# Substitutions in a minibinder against deoxyuridine 5'-triphosphate nucleotidohydrolase

The target is deoxyuridine 5'-triphosphate nucleotidohydrolase.

Target sequence: MVQKIELKVKKLEHFDSELPLPSYETAGAAGADLRASMPNKETLVIPAGKRVLVPTGLSYEIPEGYEVQVRPRSGMSLKTNLLIVNSPGTIDCDYRGEIKIIIGNFGDDEAHIEHGDRIAQMVIAPVTQATIVETTSLSETERGQGGFGSTGKK

Starting binder sequence: SDDDAEESAGQGPYSDEFFAILMSIYRRLKRQIREAKGNPKRLRLLKRMLRNLLRLDPGFKRWLERNQ

Predicted complex (target, then binder):
Amino acid sequence: MVQKIELKVKKLEHFDSELPLPSYETAGAAGADLRASMPNKETLVIPAGKRVLVPTGLSYEIPEGYEVQVRPRSGMSLKTNLLIVNSPGTIDCDYRGEIKIIIGNFGDDEAHIEHGDRIAQMVIAPVTQATIVETTSLSETERGQGGFGSTGKK
Amino acid sequence: SDDDAEESAGQGPYSDEFFAILMSIYRRLKRQIREAKGNPKRLRLLKRMLRNLLRLDPGFKRWLERNQ
């Protein structure tokens, strides 16, 4: 049985209602495209070597036990000099603010993000927390304490 | 002041994918720089792009310094 969850999505005041909400392209897709939604439908300019915060006009209610991960779109990462900066990569289930994507320009000239552009993917993922338990002993394994390329000798 | 986005932000599965993409871009730029010998204009452009990449992700820059 494929487990599905509800993701409640709120359109903020500046969200362009002509834009589609995030959707999966196929029934098996892991990620849904996120689009830029600028308050005045303006083009964002990203100077060379700089980063900008791109609004989506959306906020989420992510169910407890899950997170939303922001992942790059392969087309953007491979065909442009733009990349998603590694923060914020994870949206916790208690965040109610606007989903914003940090995009950096590693090129030598300015870049542009147009209103409505697909700028990232979102993936819903379960979150597991560990109960931290101190111990004075650990079970033995073949690897033991041999990190850093060590292998067990026979 | 701006703190770098340091290694702590890269703890989830998403950060591993980010490092793979960053490594892919980095390796491509390094190769292009090597291939641009004899073309000073292109070489300068590529080196500037590499500098921009490393400035956008200081944690990746530090990782490279430790692993090279």

All structures and binding outcomes described here are computed, not measured.

## p.Leu45Trp and p.Leu53Gly

Together, p.Leu45Trp and p.Leu53Gly in binder helix 2 give weaker predicted binding than the starting design, which remains the running best. Originally, Leu45 rests against target Asp108 and Leu53 against target Phe106; the mutant cannot be placed reliably. Glycine removes a nonpolar side chain and tends to destabilize helices, while tryptophan adds bulk, so either could be responsible.

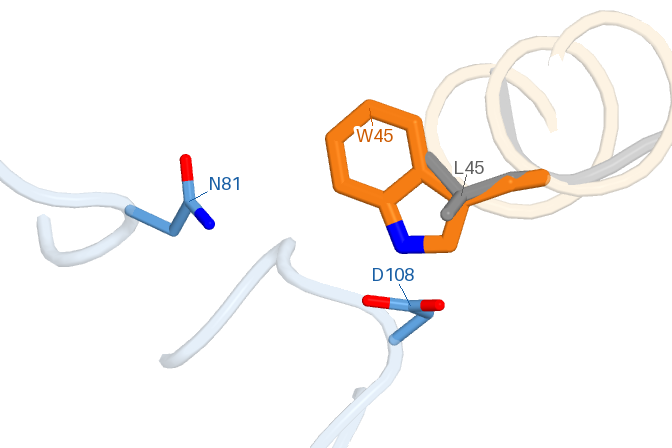
The p.Leu45Trp substitution, overlaid on the earlier pose, with the old side chain gray, the new one orange and target Asn81 and Asp108 blue. Only one of the repeated predictions is pictured each time, with dashes for its possible hydrogen bonds; the discussion ignores those that don't recur across predictions.

## p.Met49Trp

The helix 2 mutant p.Met49Trp ranks lower than the running best. Binder Met49 lies against target Phe106 and Gly107, whereas tryptophan yields no dependable binding arrangement. A rigid double ring may not fit where a flexible methionine does.

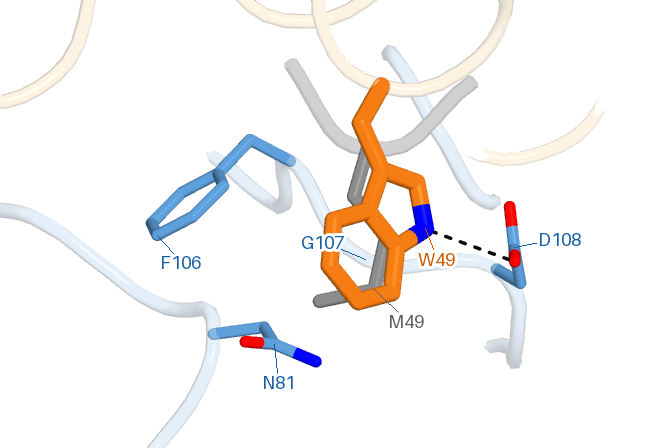
The p.Met49Trp substitution with target Asn81, Phe106, Gly107 and Asp108.

## p.Leu45Lys

With p.Leu45Lys in helix 2, predicted binding is much stronger. Lysine preserves leucine's contact with target Asp108 and adds a salt bridge to target Asp109, while binder Leu56 gains packing against target Arg51. A long, positively charged side chain plausibly suits this acidic loop better than a purely nonpolar one. This mutant becomes the running best.

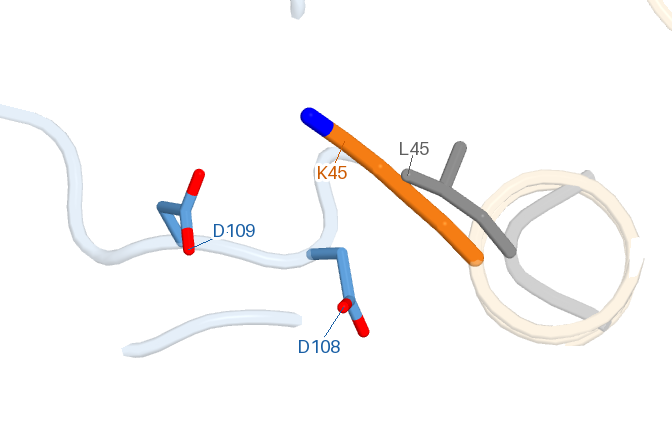
The p.Leu45Lys substitution beside target Asp108 and Asp109.

## p.Phe18Glu

Predicted binding is essentially unchanged by p.Phe18Glu in helix 1, and the substitution is not kept. In the running best, Phe18 touches target Pro72 and Ser87; glutamate retains only the Pro72 contact. The aromatic ring therefore appears dispensable.

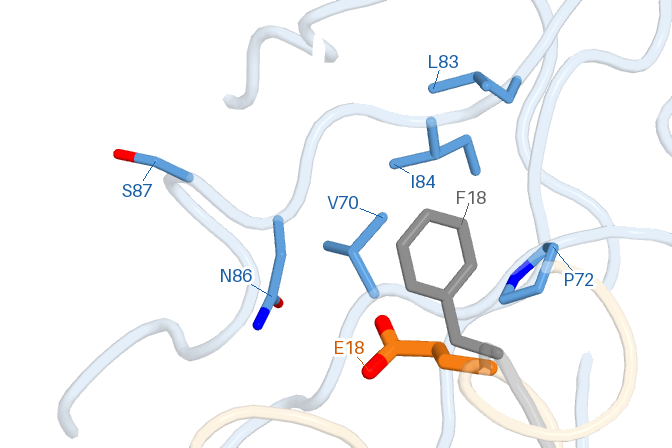
The p.Phe18Glu substitution among target residues including Pro72, Ile84 and Ser87.

## p.Asn52Arg

The helix 2 substitution p.Asn52Arg is expected to reduce affinity greatly and is set aside. Binder Asn52 fits against target Gly49 and Phe106 and hydrogen-bonds to the backbone of target Gly107. With arginine, the binder's placement is uncertain, suggesting that this close approach to the target backbone suits a short side chain.

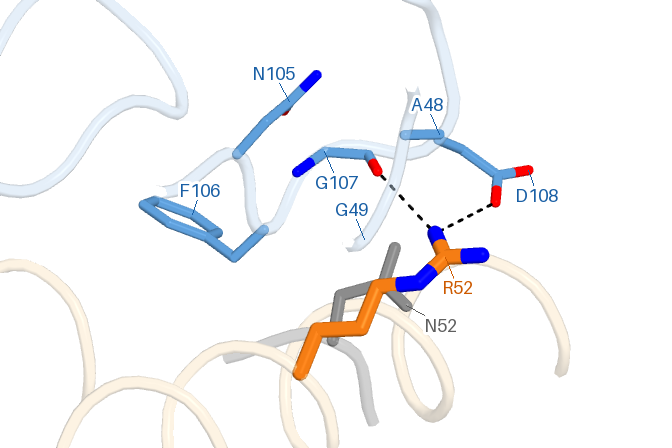
The p.Asn52Arg substitution with target Ala48, Gly49 and Asn105 through Asp108.

## p.Ile25Val

Introducing p.Ile25Val into helix 1 leaves predicted binding about the same. Like isoleucine, valine contacts target Phe106, and it also meets target Ser77. Either branched, nonpolar side chain seems adequate beside the aromatic ring. The running best keeps Ile25.

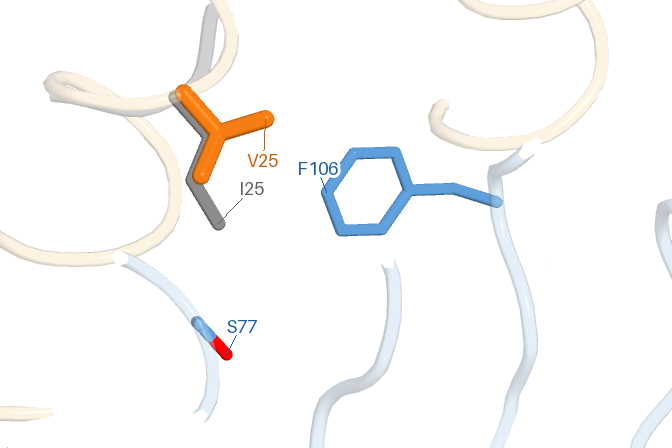
The p.Ile25Val substitution beside target Ser77 and Phe106.

## p.Ile25Glu

At the same position, p.Ile25Glu ranks far lower than the running best. Glutamate still touches target Phe106 and forms a hydrogen bond to target Ser77. Elsewhere, binder Phe18 trades target Pro72 for Val85 and Asn86, and binder Leu56 loses its packing against target Arg51. The hydrogen bond probably cannot repay the cost of placing a charge in nonpolar surroundings.

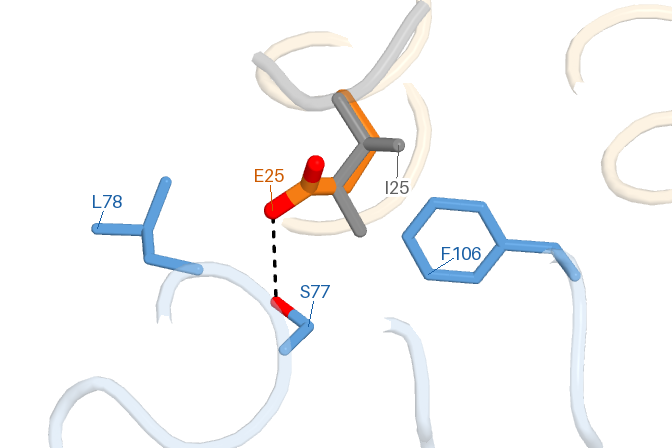
The p.Ile25Glu substitution with target Ser77, Leu78 and Phe106.

## p.Ala5Phe and p.Phe18Met

Combining p.Ala5Phe in the N-terminal loop with p.Phe18Met in helix 1 improves predicted binding, and both pass into the running best. Binder position 5 has no persistent target contact before or after. At binder position 18, methionine keeps the contact with target Pro72 but loses that with Ser87. These contacts do not explain the gain, and neither substitution can be credited alone.

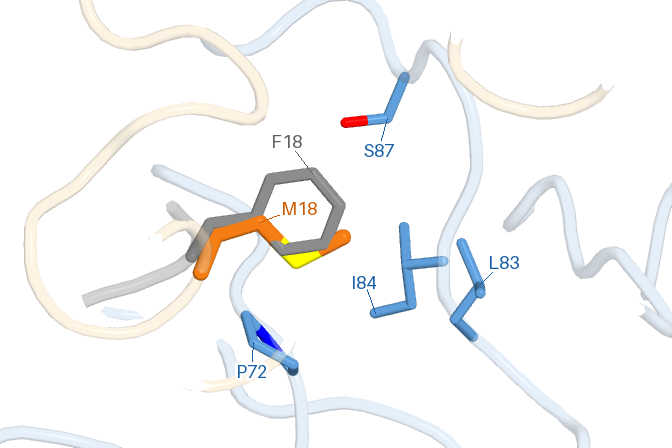
The p.Phe18Met substitution with target Pro72, Leu83, Ile84 and Ser87.

## p.Asn52Phe

For p.Asn52Phe in helix 2, predicted binding is much weaker, and the running best stands. No reliable complex emerges. Phenylalanine's side chain cannot reproduce asparagine's hydrogen bond to target Gly107, and it may be too bulky for the space beside target Gly49 and Phe106.

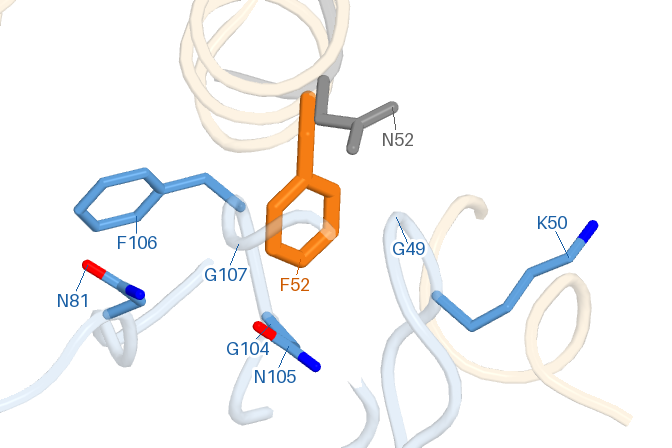
The p.Asn52Phe substitution, overlaid on the earlier pose, with target residues including Gly49, Phe106 and Gly107.

## p.Asn52Arg in the Phe5 and Met18 background

Made in the updated running best, p.Asn52Arg again ranks far lower. This time arginine retains asparagine's contacts with target Gly49, Phe106 and the Gly107 backbone, and adds packing against target Ala48 and a salt bridge to target Asp108. The binder also moves, bringing its Phe5 against target Ile102. The added contacts do not account for the loss, although the movement may mean that arginine fits only at the expense of the wider interface.

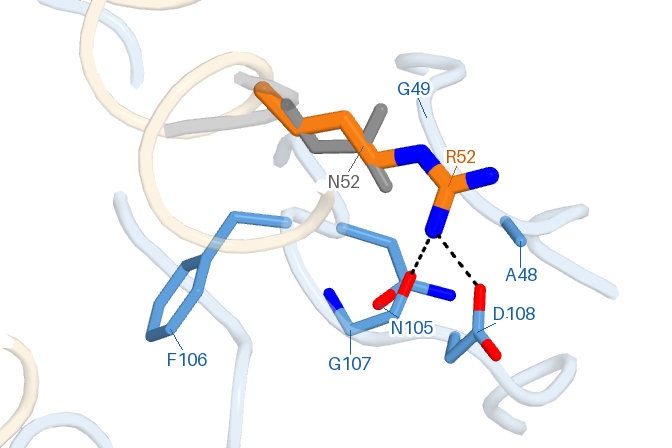
The p.Asn52Arg substitution near target Ala48, Gly49 and Asn105 through Asp108.

## p.Met18Asn and p.Met49Tyr

Pairing p.Met18Asn in helix 1 with p.Met49Tyr in helix 2 sharply reduces predicted binding, so both methionines stay. In the running best, Met18 touches target Pro72 and Met49 spans target Phe106, Gly107 and Asp108; the mutant has no trustworthy placement. Given the earlier tryptophan result, a ring at binder position 49 is a plausible cause, but a contribution from binder Asn18 cannot be excluded.

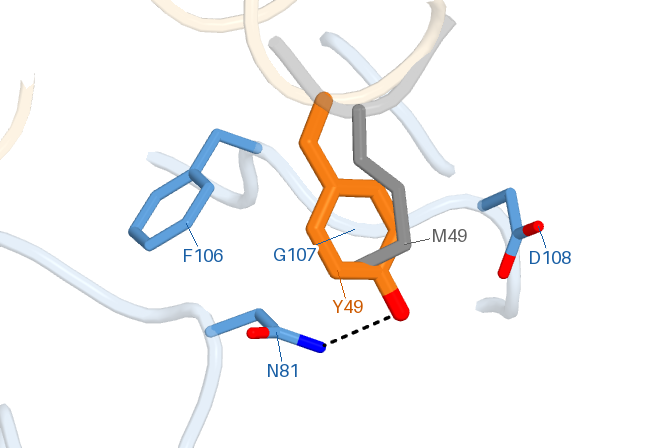
The p.Met49Tyr substitution with target Asn81, Phe106, Gly107 and Asp108.

## p.Arg28Lys and p.Leu56Ala

The mutant carrying p.Arg28Lys in helix 1 and p.Leu56Ala in helix 2 ranks far below the running best. Binder Arg28 only grazes target Phe106, and lysine makes no lasting contact. Binder Leu56 sits against target Arg51, Gly104, Asn105 and Phe106, whereas alanine merely brushes target Arg51, Val85 and Gly104. The binder repositions: its Phe5 reaches target Arg51, and its Ile25 replaces its Ile21 against target Ser77. Lost leucine packing is the likelier cause, though the substitutions are not separated.

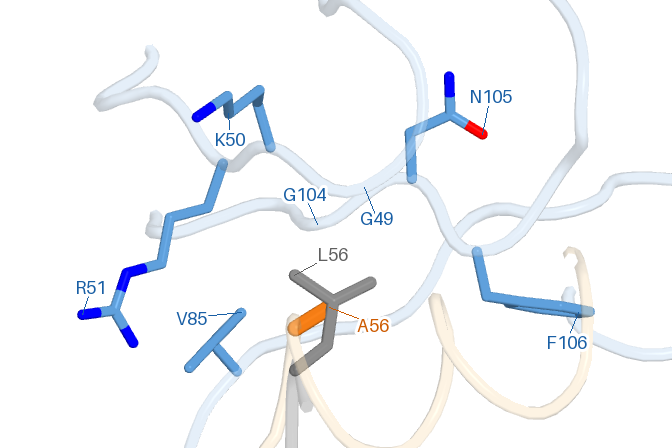
The p.Leu56Ala substitution among target residues including Arg51, Val85, Gly104 and Phe106.

## p.Asn52Glu and p.Leu56Glu

Jointly, p.Asn52Glu and p.Leu56Glu in helix 2 are expected to reduce affinity severely, and neither is retained. The original residues cover target Gly49, Arg51 and Gly104 through Gly107, but the mutant's position on the target is unresolved. Burying carboxylates here is probably costly, and charged glutamate cannot donate a side-chain hydrogen bond as asparagine can. The share of each substitution is unknown.

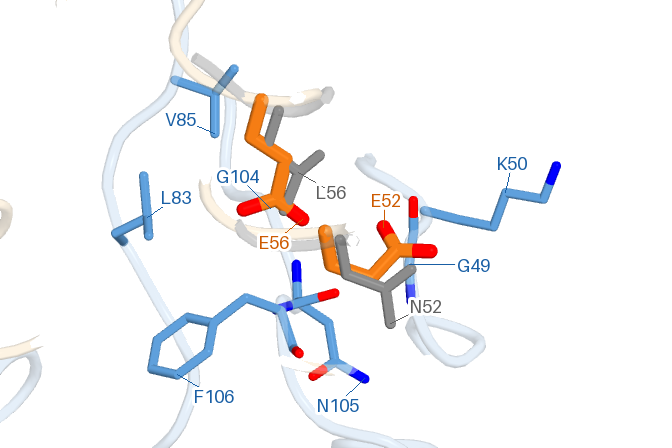
The p.Leu56Glu and p.Asn52Glu substitutions, overlaid on the earlier pose, with target residues including Gly49, Lys50, Gly104 and Phe106.

## p.Arg62Ala

In helix 3, p.Arg62Ala leaves predicted binding effectively unchanged and is not carried forward. Neither arginine nor alanine engages the target consistently, as expected for a position outside the interface.

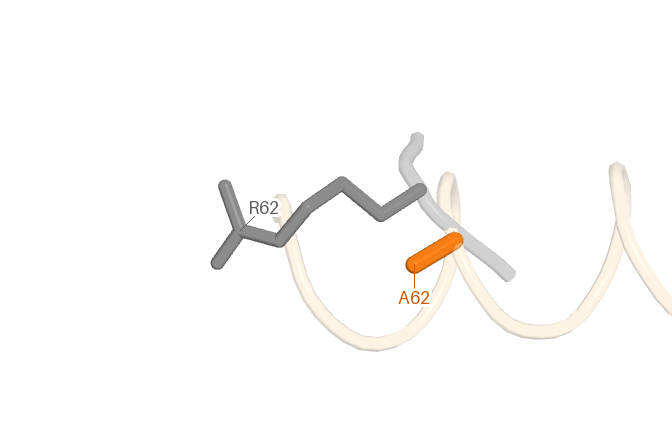
The p.Arg62Ala substitution, with no target residue near enough to be drawn.

## p.Asn52Gln

Predicted binding is far weaker with p.Asn52Gln in helix 2, so the running best keeps asparagine and its contacts with target Gly49, Phe106 and Gly107. Glutamine offers the same amide on a chain one methylene longer, yet the mutant cannot be positioned with confidence. This suggests that side-chain length matters here, consistent with the arginine and phenylalanine results.

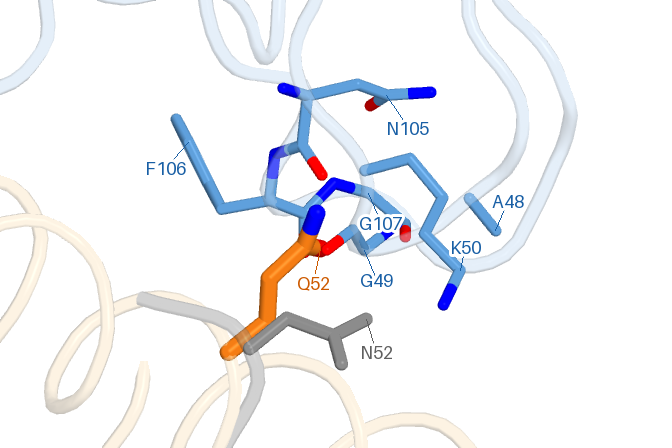
The p.Asn52Gln substitution, overlaid on the earlier pose, with target residues including Gly49, Phe106 and Gly107.

## p.Phe19Met

The helix 1 mutant p.Phe19Met ranks about level with the running best and does not replace it. Neither side chain holds a contact with the target. The binder moves and its Phe5 meets target Arg51, without evident benefit.

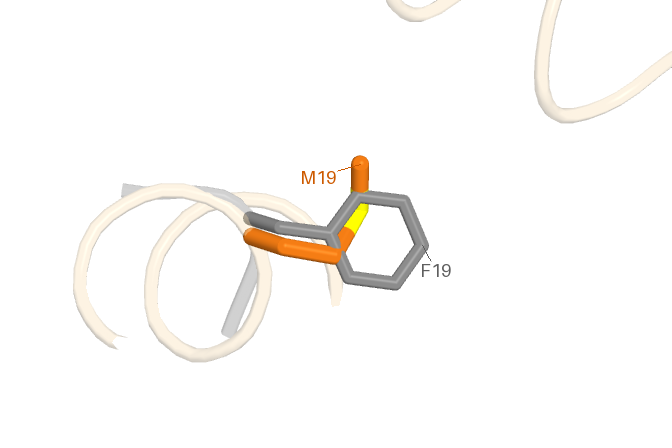
The p.Phe19Met substitution, with no target residue close enough to be shown.

## p.Asp57Phe

In the loop after helix 2, p.Asp57Phe is expected to enhance affinity, and this mutant becomes the running best. Aspartate has no stable partner on the target, whereas phenylalanine settles against target Leu83 and Val85 as the binder adjusts its position. Covering this hydrophobic patch with a nonpolar ring probably extends the interface beyond binder Leu56.

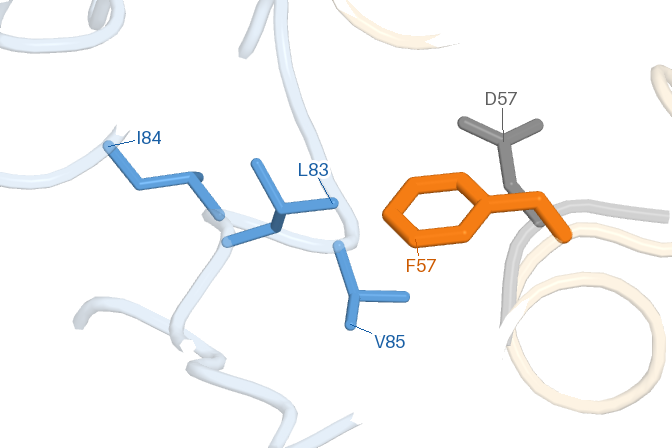
The p.Asp57Phe substitution beside target Leu83, Ile84 and Val85.

## p.Leu56Asn

With p.Leu56Asn in helix 2, predicted binding is greatly reduced, and leucine is retained. Asparagine hydrogen-bonds to target Arg51, including through the backbone, but gives up leucine's packing against target Arg51, Gly104, Asn105 and Phe106. Polar bonding apparently cannot replace that broad nonpolar coverage.

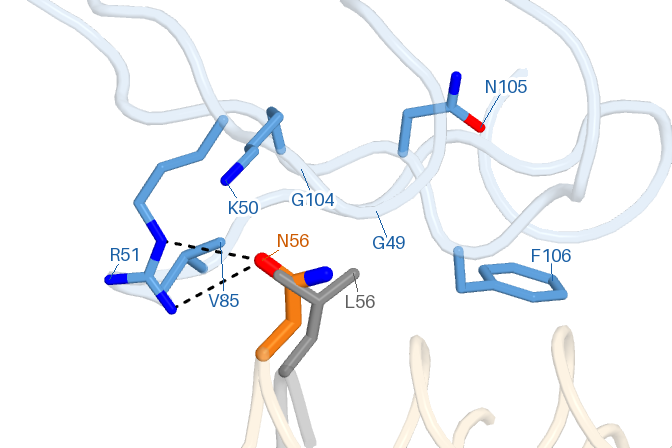
The p.Leu56Asn substitution among target residues including Arg51, Gly104, Asn105 and Phe106.

## The design with p.Ala5Phe, p.Phe18Met, p.Leu45Lys and p.Asp57Phe

The best design overall carries these four substitutions. It ranks far higher than the starting design, and its interface is predicted with confidence.

Final binder sequence: SDDDFEESAGQGPYSDEMFAILMSIYRRLKRQIREAKGNPKRLRKLKRMLRNLLRLFPGFKRWLERNQ

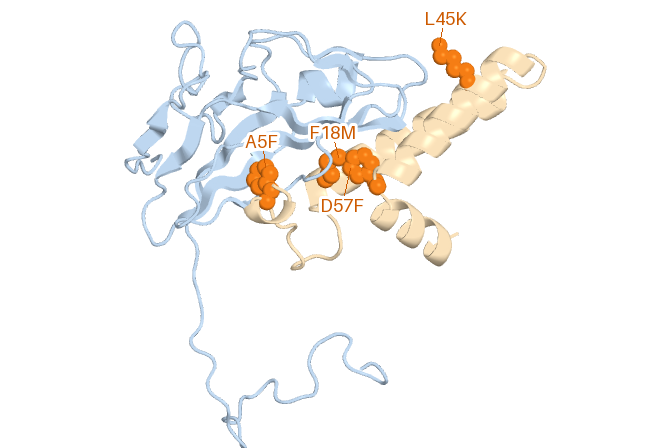
The final complex, with the target pale blue, the binder pale orange and the side chains that differ from the start as orange spheres.

## What the predictions favor

The modelled interface centres on target Phe106, surrounded by binder Ile25, Met49, Asn52, Leu53 and Leu56. Among these binder positions, the predictions favor a branched nonpolar residue at 25, flexible methionine at 49 and leucine at 56. At 52 they favor asparagine, which in the final complex hydrogen-bonds to the backbone of target Phe106 and Gly107. Binder Leu53 is never varied alone, so its importance is less certain.

Around this core, the predictions favor positive charge facing target Asp108 and Asp109. Binder Lys45 and Arg48 supply it, although only Arg48 forms a salt bridge in the final complex. They also favor phenylalanine at binder position 57, against target Leu83 and Val85. Binder Glu17 and Ile21 cover target Pro72, while Met18 ends up against target Leu83; binder positions 18, 19 and 62 appear comparatively tolerant.

The changes to avoid in the binder, according to these predictions, are side chains larger than asparagine at 52, bulky rings at 49, negative charge at 25, and polar or probably very small residues at 56, even when the replacement offers a new hydrogen bond or salt bridge.